Side-chain swaps in a minibinder against an Asgard lipoate–protein ligase family protein

A loop asparagine was the most distinctive residue of the target site, since the starting binder met it with side chains from two different helices. Around it lay a glycine-rich loop, a pair of histidines and a strand next to a small hydrophobic patch. The target was a lipoate–protein ligase family protein from the Asgard group, possibly a single domain of it, and the binder was a largely helical protein of 94 residues.

Target sequence: MTSWRLIDLGIYNGYMNMAIDEAILEAKIQGKVPNTFRLYRWHPSCASIGRNQSMLHEVDIDACKKLEIDYVRRITGGGAVYHDQTGEITYSIIAGKENFLPVDIDETFRILCKGIIVALGDFGLVAEHGVHHCPSIFIGGRKISGNAQTIKKGVVLQHGTILLQYNPELMYSVLRVKHAGDKPKVVKSVYQKVTTIQQEAKREYDLETVKNALIRGYEKALNTQFQLSELSDYEIELATQLRNDKYMTDDWNYKL

Starting binder sequence: MTKQEEAIKLVKEIFGGLTEEEALYIIDNVNMYDDDEDLEKALSLKSPPPSGDLTEEELEEIKKKAKKVLEKAKKEGKKDKLIEELKKVKKILK

Backbone model:
């Protein structure tokens, strides 16, 4: 059984959250840290966009400023996500790709999404992967988790969301509808196709309960026992540098 | 023209017959891999789509388009040219 480091639920702004994920990835590439499972939340709420999206096309910046919602570009692909400070737990997994044999990206997504499916079972919820596109997780055809991955120098970073509750009005307020016609389907899809733990279970859960379910679910899915730990001095220093020199900058967030 | 628009244009030239959404999806997959030796794998299109709205059937159709272009490039001895063009896409967005 390979031991994994657990970085327990931290609360950071979106710039620092993205910086920490990249710092752990770099530390793992350099062989300085073990395989890592990290849980975190966002304060303030934040809109994130995928690496290759246009910030101005996806995010209503004036709305974000009015609502005191941050916005940040991720190093992973995919679409825009609204991270609610009260309604989401985010996970990240940083591990060498040898942990996911055979080495195929569909299997890597499937293995890493299994932790969420097992955790949702603690709430009596039966969740499934998408048939052709594994990184989305559904209950009854409604999306409850979105996941994104990048692979750098043989190390996988996957991160994703688990929704406890969701405010579609706030999400719609930050997602930019740029034109008339048929392009608002992203916003429309979210309204019609998203669900949460509390919606499906028809009860409220505190964050500690959901956190513990995620820890247990991933220990089972990865056949390991997590060791609670902290970020190394190297990771903290690098994350601070990345926050200041990359994730907080217009050069990064508006590069596209 | 933004760098995103430039990259989309280049991808449309490489693959032909793509919508902007399909081109951006290919771009996401190309950028998921850091190493240039993995760019052929990128055309398996395993990354999530940027919009999040594509149906499973639409995703499978895009995958078939990308596979067809790769197989044609291999058949015509142009795989190295295709990989070099994909490197240009990564460079635009770097």
């Amino acid at each position: 059984m390979t031991s994994w480091r657990l970085i327990d639920l931290g609360i950071y702004n979106g710039y620092m959250n993205m910086a920490i994920d990249e710092a752990i990835l770099e530390a793992k590439i350099q062989g300085k840290v073990p395989n890592t499972f990290r849980l975190y939340r966002w304060h303030p709420s934040c809109a994130s966009i995928g690496r290759n999206q246009s910030m101005l096309h996806e995010v209503d910046i004036d709305a974000c400023k009015k609502l005191e919602i941050d916005y940040v570009r991720r190093i992973t692909g995919g679409g825009a996500v609204y991270h609610d400070q009260t309604g989401e737990i985010t996970y990240s997994i940083i591990a060498g790709k040898e942990n996911f044999l055979p080495v195929d990206i569909d299997e890597t997504f499937r293995i890493l999404c299994k932790g969420i499916i097992v955790a949702l079972g603690d709430f009596g919820l039966v969740a499934e992967h998408g048939v052709h596109h594994c990184p989305s997780i559904f209950i009854g055809g409604r999306k409850i988790s979105g996941n994104a991955q990048t692979i750098k120098k043989g190390v996988v970073l996957q991160h994703g969301t688990i929704l406890l509750q969701y405010n579609p009005e706030l999400m719609y307020s930050v997602l930019r509808v740029k034109h008339a016609g048929d392009k608002p389907k992203v916003v429309k899809s979210v309204y019609q196709k998203v669900t949460t733990i509390q919606q499906e279970a028809k009860r409220e859960y505190d964050l500690e309960t959901v956190k513990n379910a995620l820890i247990r679910g991933y220990e089972k899915a990865l056949n390991t026992q997590f060791q609670l730990s902290e970020l190394s001095d190297y990771e903290i220093e690098l994350a601070t540098q990345l926050r200041n020199d990359k994730y907080m900058t217009d050069d990064w967030n508006y590069k596209l | 023209m933004t760098k995103q628009e430039e990259a989309i244009k280049l991808v449309k030239e490489i693959f032909g017959g793509l919508t902007e959404e399909e081109a951006l999806y290919i771009i996401d997959n190309v950028n998921m891999y850091d190493d240039d030796e993995d760019l052929e794998k990128a055309l398996s299109l395993k990354s999530p789509p940027p919009s999040g709205d594509l149906t499973e059937e639409e995703l499978e159709e895009i995958k078939k388009k990308a596979k067809k272009v790769l197989e044609k490039a291999k058949k015509e001895g142009k795989k190295d040219k295709l990989i070099e063009e994909l490197k240009k896409v990564k460079k635009i967005l770097k």

All structures and effects on binding described here were computed, and none has been tested by experiment. Each mutant was made from the working design, meaning the best design up to that point, and was compared with it.

1. The E5L mutant looked, in the prediction, no different from the working design. Position 5 lay in the binder's first helix, and neither glutamate nor leucine kept a steady contact with the target. The added hydrophobic surface apparently had nothing to lie against, and the swap was not kept.

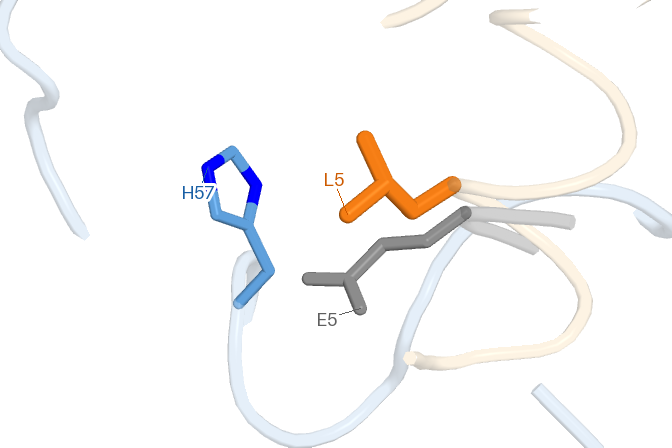
The E5L swap near target His57, with the old side chain in gray, the new one in orange and target residues in blue. Each close-up shows one of several predicted models, with close polar atoms joined by dashes; the description keeps to bonds found in a majority of the models.

2. The K63R mutant's predicted binding paralleled that of the working design. In the binder's fourth helix, Lys63 had only grazed target His132, whereas the longer arginine formed a hydrogen bond to that residue's backbone. Elsewhere, the salt bridge between binder Lys46 and target Asp106 disappeared. Gain and loss may have cancelled, and lysine was retained.

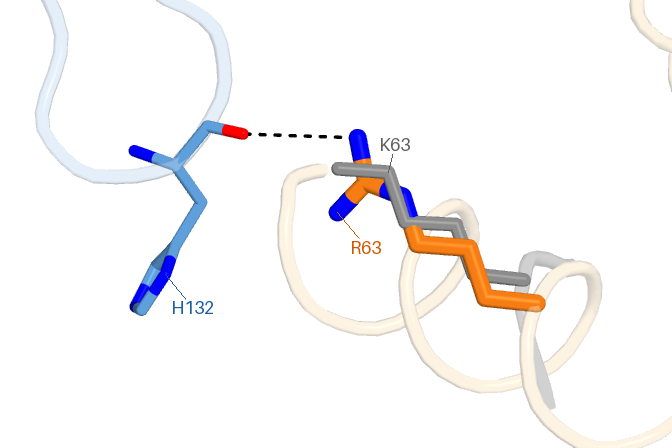
The K63R swap beside target His132.

3. Carrying E56K, the modelled complex appeared less stable than that of the working design. Glu56, also in the fourth helix, had rested against target His132, and with lysine in its place the binder could not be positioned reliably. Histidines can donate hydrogen bonds to a carboxylate and sometimes carry positive charge, so an acid plausibly suited this spot better than a base. Glutamate stayed.

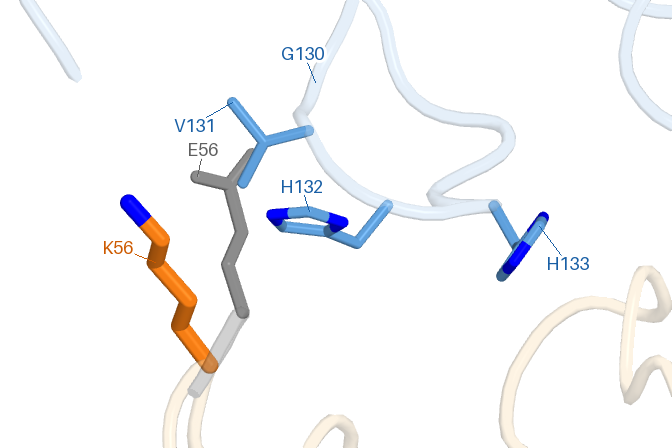
The E56K swap with target Gly130, Val131, His132 and His133.

4. According to the prediction, M32G made the binder better at holding the target. Met32, at the end of the second helix, had lain against target Ile105 and Gln149 while its backbone formed a hydrogen bond with that of Ile151. Glycine kept this bond and added another from its backbone to target Thr150. The binder shifted, so that its Tyr33 packed against target Ile151 and hydrogen-bonded to Gln149, and its Asp35 formed a salt bridge with target Lys97. In exchange, binder Gln4 and Leu93 left target Leu256, and binder Ile27 left target Asn52. Removing the bulky side chain probably let the backbone and the neighbouring tyrosine settle against the target strand. This mutant became the working design.

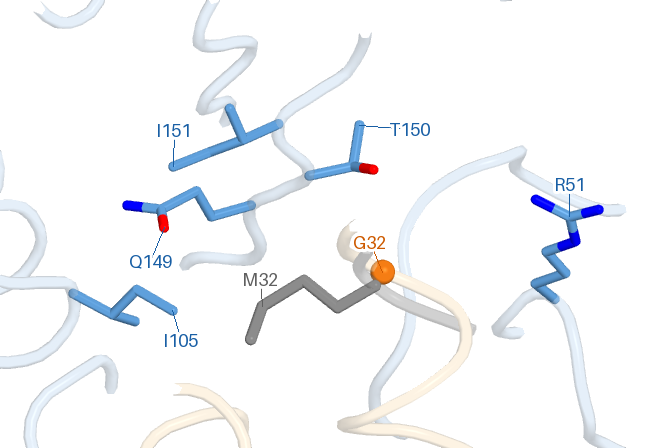
The M32G swap with target Arg51, Ile105, Gln149, Thr150 and Ile151.

5. For the D53S/L59P mutant, predicted affinity fell sharply relative to the working design. Binder Asp53, in the long loop before the fourth helix, had brushed target Lys178, and Leu59, within that helix, had brushed target His133. The mutant had no dependable placement on the target. Proline lacks the amide hydrogen that a helix needs and may have distorted the fold, while serine removed a negative charge near a lysine. The two effects could not be separated, and both swaps were dropped.

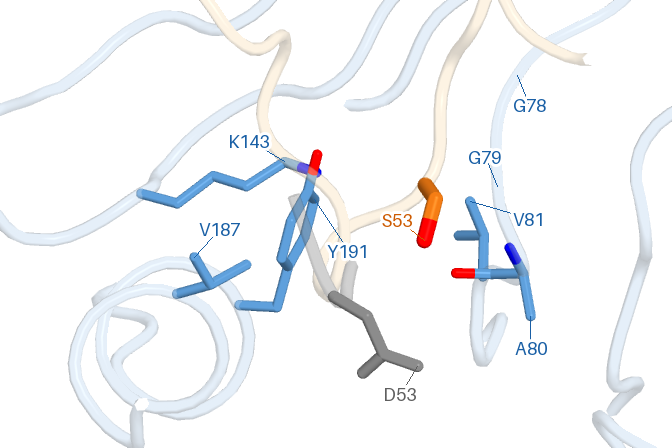
The D53S swap, with the mutant laid onto the earlier design's pose, among target Gly78, Gly79, Ala80, Val81, Lys143, Val187 and Tyr191.

6. If tested, N31Q/G52P would be expected to come out far ahead of the working design. In the binder's second helix, Gln31 preserved the hydrogen bond that Asn31 had made to target Asn52 and, being one carbon longer, also lay against target Arg51. In the binder's long loop, Gly52 had only skimmed target Lys188, and Pro52 had no steady partner. Binder Gln4 regained target Leu256, and binder Leu24 came to rest on target Asn52. The glutamine's reach, a stiffer loop or both could have been responsible, since neither swap was tried alone. Both were carried forward into the new working design.

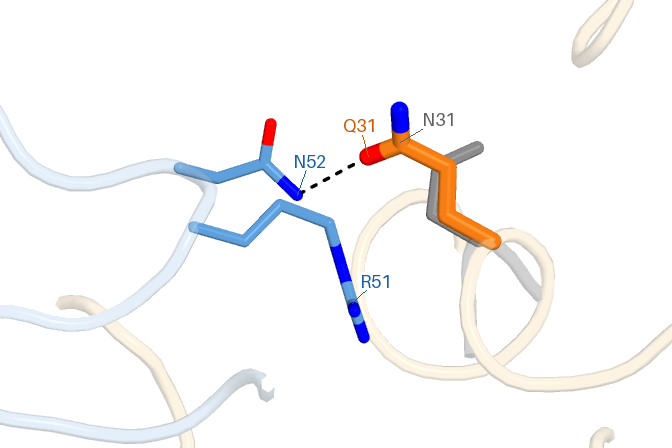
The N31Q swap beside target Arg51 and Asn52.

7. The P52L mutant looked like a step backward in the prediction. Unlike the proline it replaced, binder Leu52 reached the target and packed against Val190, while binder Pro48 gained contact with target Gly78. These additions did not explain the decline. Proline may have served by restricting the loop's backbone, which leucine could not do, and it remained in place.

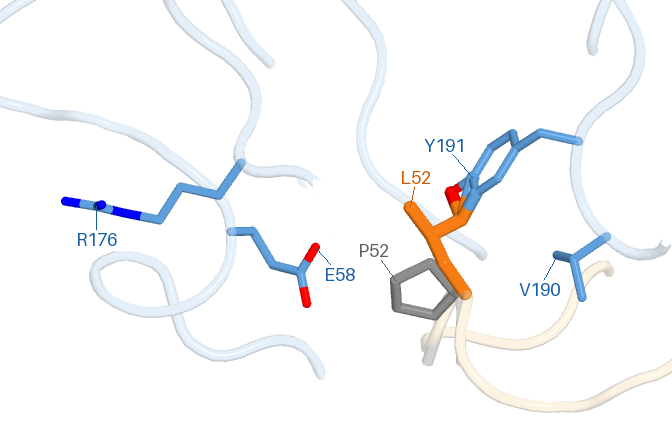
The P52L swap with target Glu58, Arg176, Val190 and Tyr191.

8. The E37L mutant's predicted binding fell far short of the working design's. Neither residue at this position in the binder's third helix held a steady target contact, but the interface changed elsewhere. Binder Tyr33 lost its hydrogen bond to target Gln149, binder Asp34 lost its bond to the backbone of target Lys153, and binder Leu24 left target Asn52, although binder Pro48 gained target Gly78. The effect thus seemed indirect, perhaps because an acid near the start of the helix helped to organize the preceding loop. The swap was discarded.

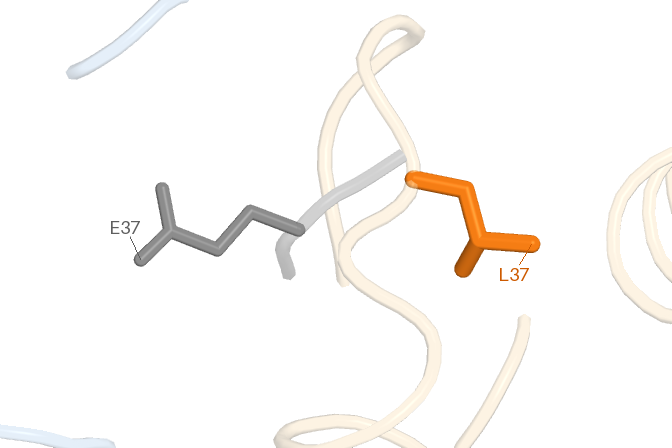
The E37L swap, with the old binder laid onto the new pose and no target residue close enough to be drawn.

9. Carrying Q4Y/Y33I, the complex was predicted to be much less stable than that of the working design. Binder Gln4 had lain against target Leu256, while Tyr33, in the loop after the second helix, had packed against target Ile105, Thr150 and Ile151 and hydrogen-bonded to Gln149. No trustworthy arrangement emerged for the mutant. Isoleucine offered neither a flat ring nor a hydroxyl group, which made it a plausible cause, but the larger residue at position 4 could also have contributed. Neither swap was kept.

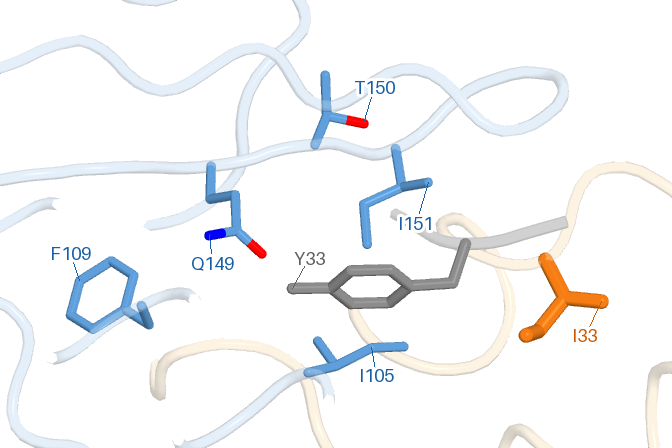
The Y33I swap with target Ile105, Phe109, Gln149, Thr150 and Ile151.

10. According to the prediction, K46M left the binder far worse at holding the target. Lys46, in the long loop, had lain against target Asp106 and Phe109, whereas methionine made no lasting contact. The binder shifted, bringing its Leu45 onto target Asp106 and taking its Leu24 off target Asn52. Lysine probably suited this spot because its hydrocarbon stem could meet the aromatic ring while its charge stayed near the acid, even without a steady salt bridge. It was retained.

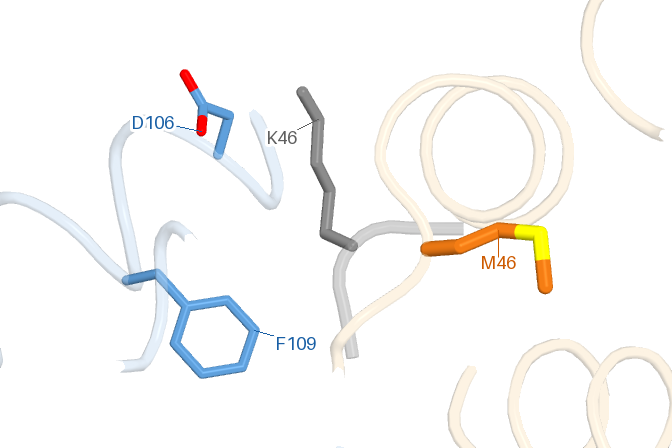
The K46M swap beside target Asp106 and Phe109.

11. For the E37Y mutant, computed affinity fell relative to the working design. Where binder Glu37 had had no steady partner, tyrosine just reached target Val103 and Asp104, and binder Ser44 gained a hydrogen bond to target Asp106. The contacts did not account for the loss. Since leucine had also fared poorly here, the glutamate's charge or its role within the binder probably mattered, and it stayed.

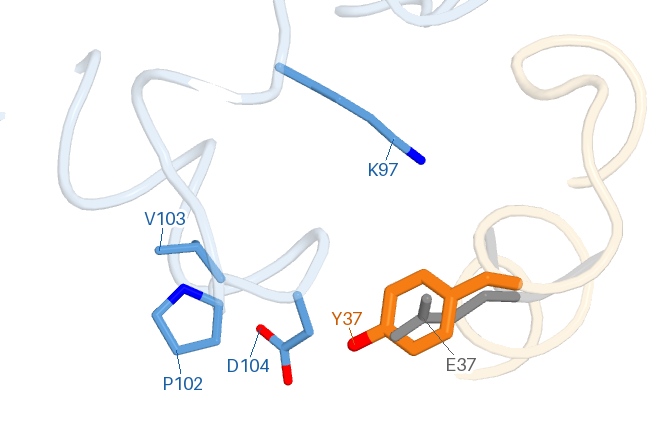
The E37Y swap with target Lys97, Pro102, Val103 and Asp104.

12. If tested, L24I/D28G would be expected to finish far behind the working design. Both positions lay in the binder's second helix, where Leu24 had rested on target Asn52. Asp28 had formed a salt bridge and a backbone hydrogen bond with target Arg51, hydrogen-bonded to Asn52 and the backbone of Gly78, and packed against Asn52 and Gly77. The mutant's position on the target was left uncertain. Loss of the carboxylate was the likelier cause, although glycine and the β-branched isoleucine are also poorer helix formers than leucine, and neither swap was isolated. Both were rejected.

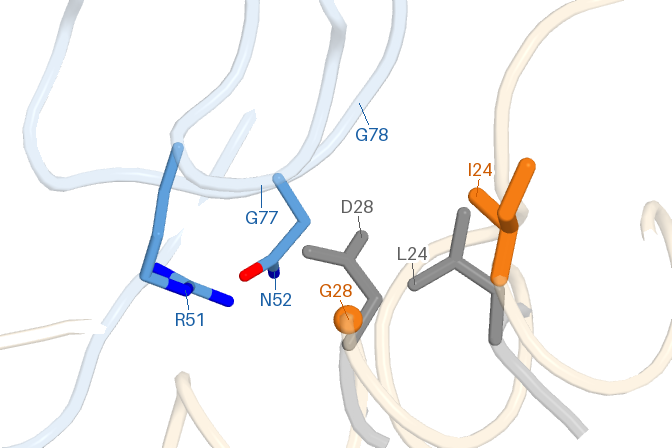
The D28G and L24I swaps with target Arg51, Asn52, Gly77 and Gly78.

13. The Y33W mutant looked, in the prediction, like a large step backward. Binder Tyr33 had fitted against target Ile105, Thr150 and Ile151 while hydrogen-bonding to Gln149, but tryptophan gave no convincing placement of the binder. Its larger ring may not have fitted, and its ring nitrogen probably could not stand in for the hydroxyl. This single swap showed that aromatic character alone was not enough in the model, and tyrosine was kept.

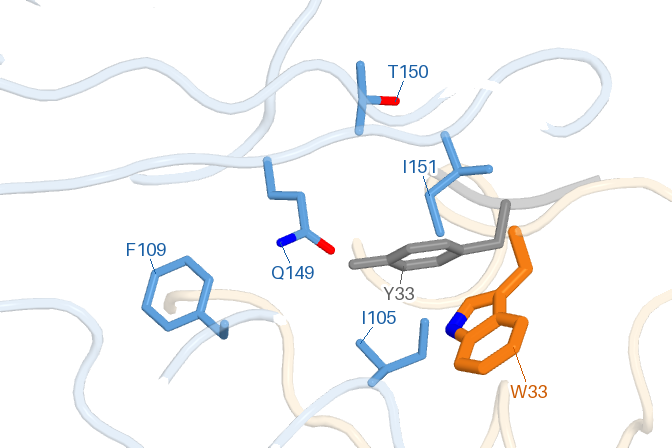
The Y33W swap with target Ile105, Phe109, Gln149, Thr150 and Ile151.

14. The P49A mutant's modelled binding greatly underperformed that of the working design. Pro49, in the binder's long loop, had only glanced target Gly78, Gly79 and His133, and alanine glanced Gly78 alone. Its neighbours changed more, as binder Pro48 moved from target Pro135 to Phe109 and binder Pro50 lost its backbone hydrogen bond to target Gln53. Binder Leu24 also left target Asn52. Pro49 therefore seemed to hold the run of prolines in shape, and it was retained.

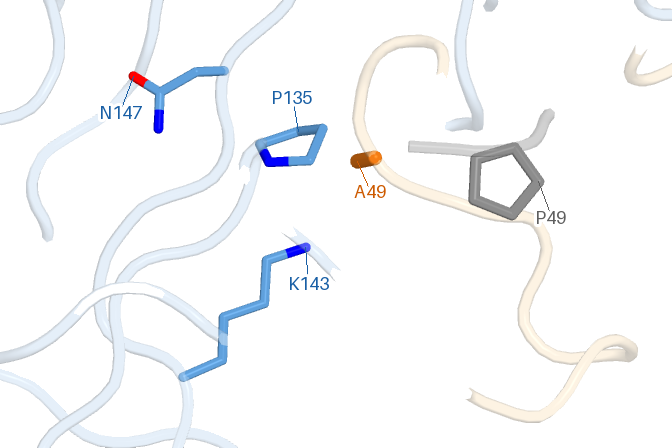
The P49A swap, with the old binder laid onto the new pose, near target Pro135, Lys143 and Asn147.

15. Carrying D53Y, the modelled complex appeared far less stable than that of the working design. Binder Asp53 had lain against target Lys178, whereas tyrosine hydrogen-bonded to target Gln53 and Glu58 and packed against the latter. The loop's contacts were rearranged: the backbones of binder Lys46 and Ser47 bonded to target Asp106, and binder Pro50 replaced Pro48 at target Pro135 while losing its bond to target Gln53. Binder Leu24 again left target Asn52. The new bonds apparently did not repay this disturbance or the lost charge, which the earlier serine mutant had also lacked. Aspartate stayed.

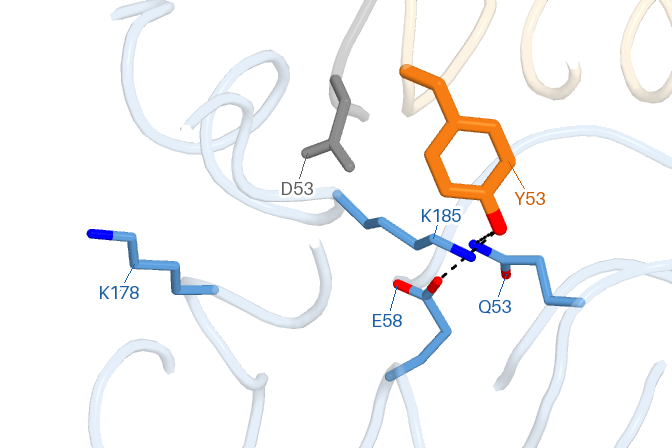
The D53Y swap with target Gln53, Glu58, Lys178 and Lys185.

16. According to the prediction, E56D made the binder no better or worse at holding the target. Binder Asp56 rested against target His132, as the glutamate had, and added a hydrogen bond to His133. Taken with the lysine mutant, this suggested that negative charge mattered more here than side-chain length. The working design was left unchanged.

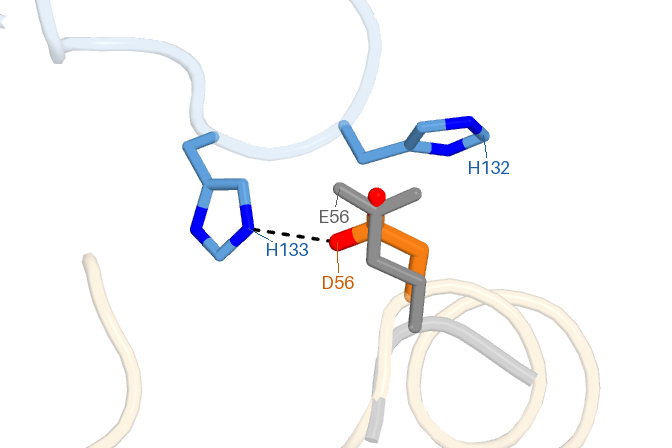
The E56D swap beside target His132 and His133.

The best design overall was that of mutant 6, which differed from the start by N31Q/M32G/G52P. It was predicted to bind far better than the starting binder, and its interface was modelled with confidence.

Final binder sequence: MTKQEEAIKLVKEIFGGLTEEEALYIIDNVQGYDDDEDLEKALSLKSPPPSPDLTEEELEEIKKKAKKVLEKAKKEGKKDKLIEELKKVKKILK

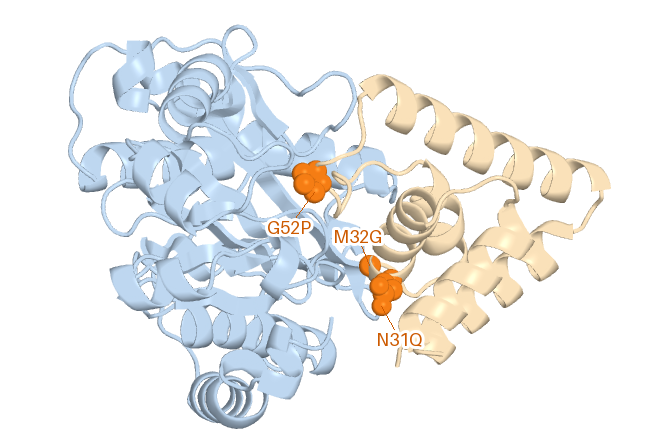
The whole final complex, with the target in pale blue, the binder in pale orange and the side chains that differ from the start as orange spheres.

Taken together, the predictions favored a binder that met target Arg51, Asn52 and the glycine-rich loop with an acid at position 28, flanked by leucine at 24 and glutamine at 31, although these three were only varied in double mutants. At the target strand from Gln149 to Ile151, they favored glycine at binder position 32 and tyrosine at 33, which supplied both packing and a hydrogen bond. Binder Asp35 and Asp38 paired with target Lys97 in the final model but were never varied. Elsewhere, the preferred side chains were lysine at 46 against target Asp106 and Phe109, aspartate at 53 near target Lys178, and either acid at 56 beside the target's histidines. Prolines at 49 and 52 and glutamate at 37 were also favored despite making little or no contact.

The predictions argued against methionine at binder positions 32 and 46, tryptophan at 33 and positive charge at 56, and against trading the acids at 37 and 53 for bulky neutral residues. They also discouraged replacing the loop prolines, even when new contacts appeared, which suggested that the shape of the binder's loops mattered as much as the side chains they presented.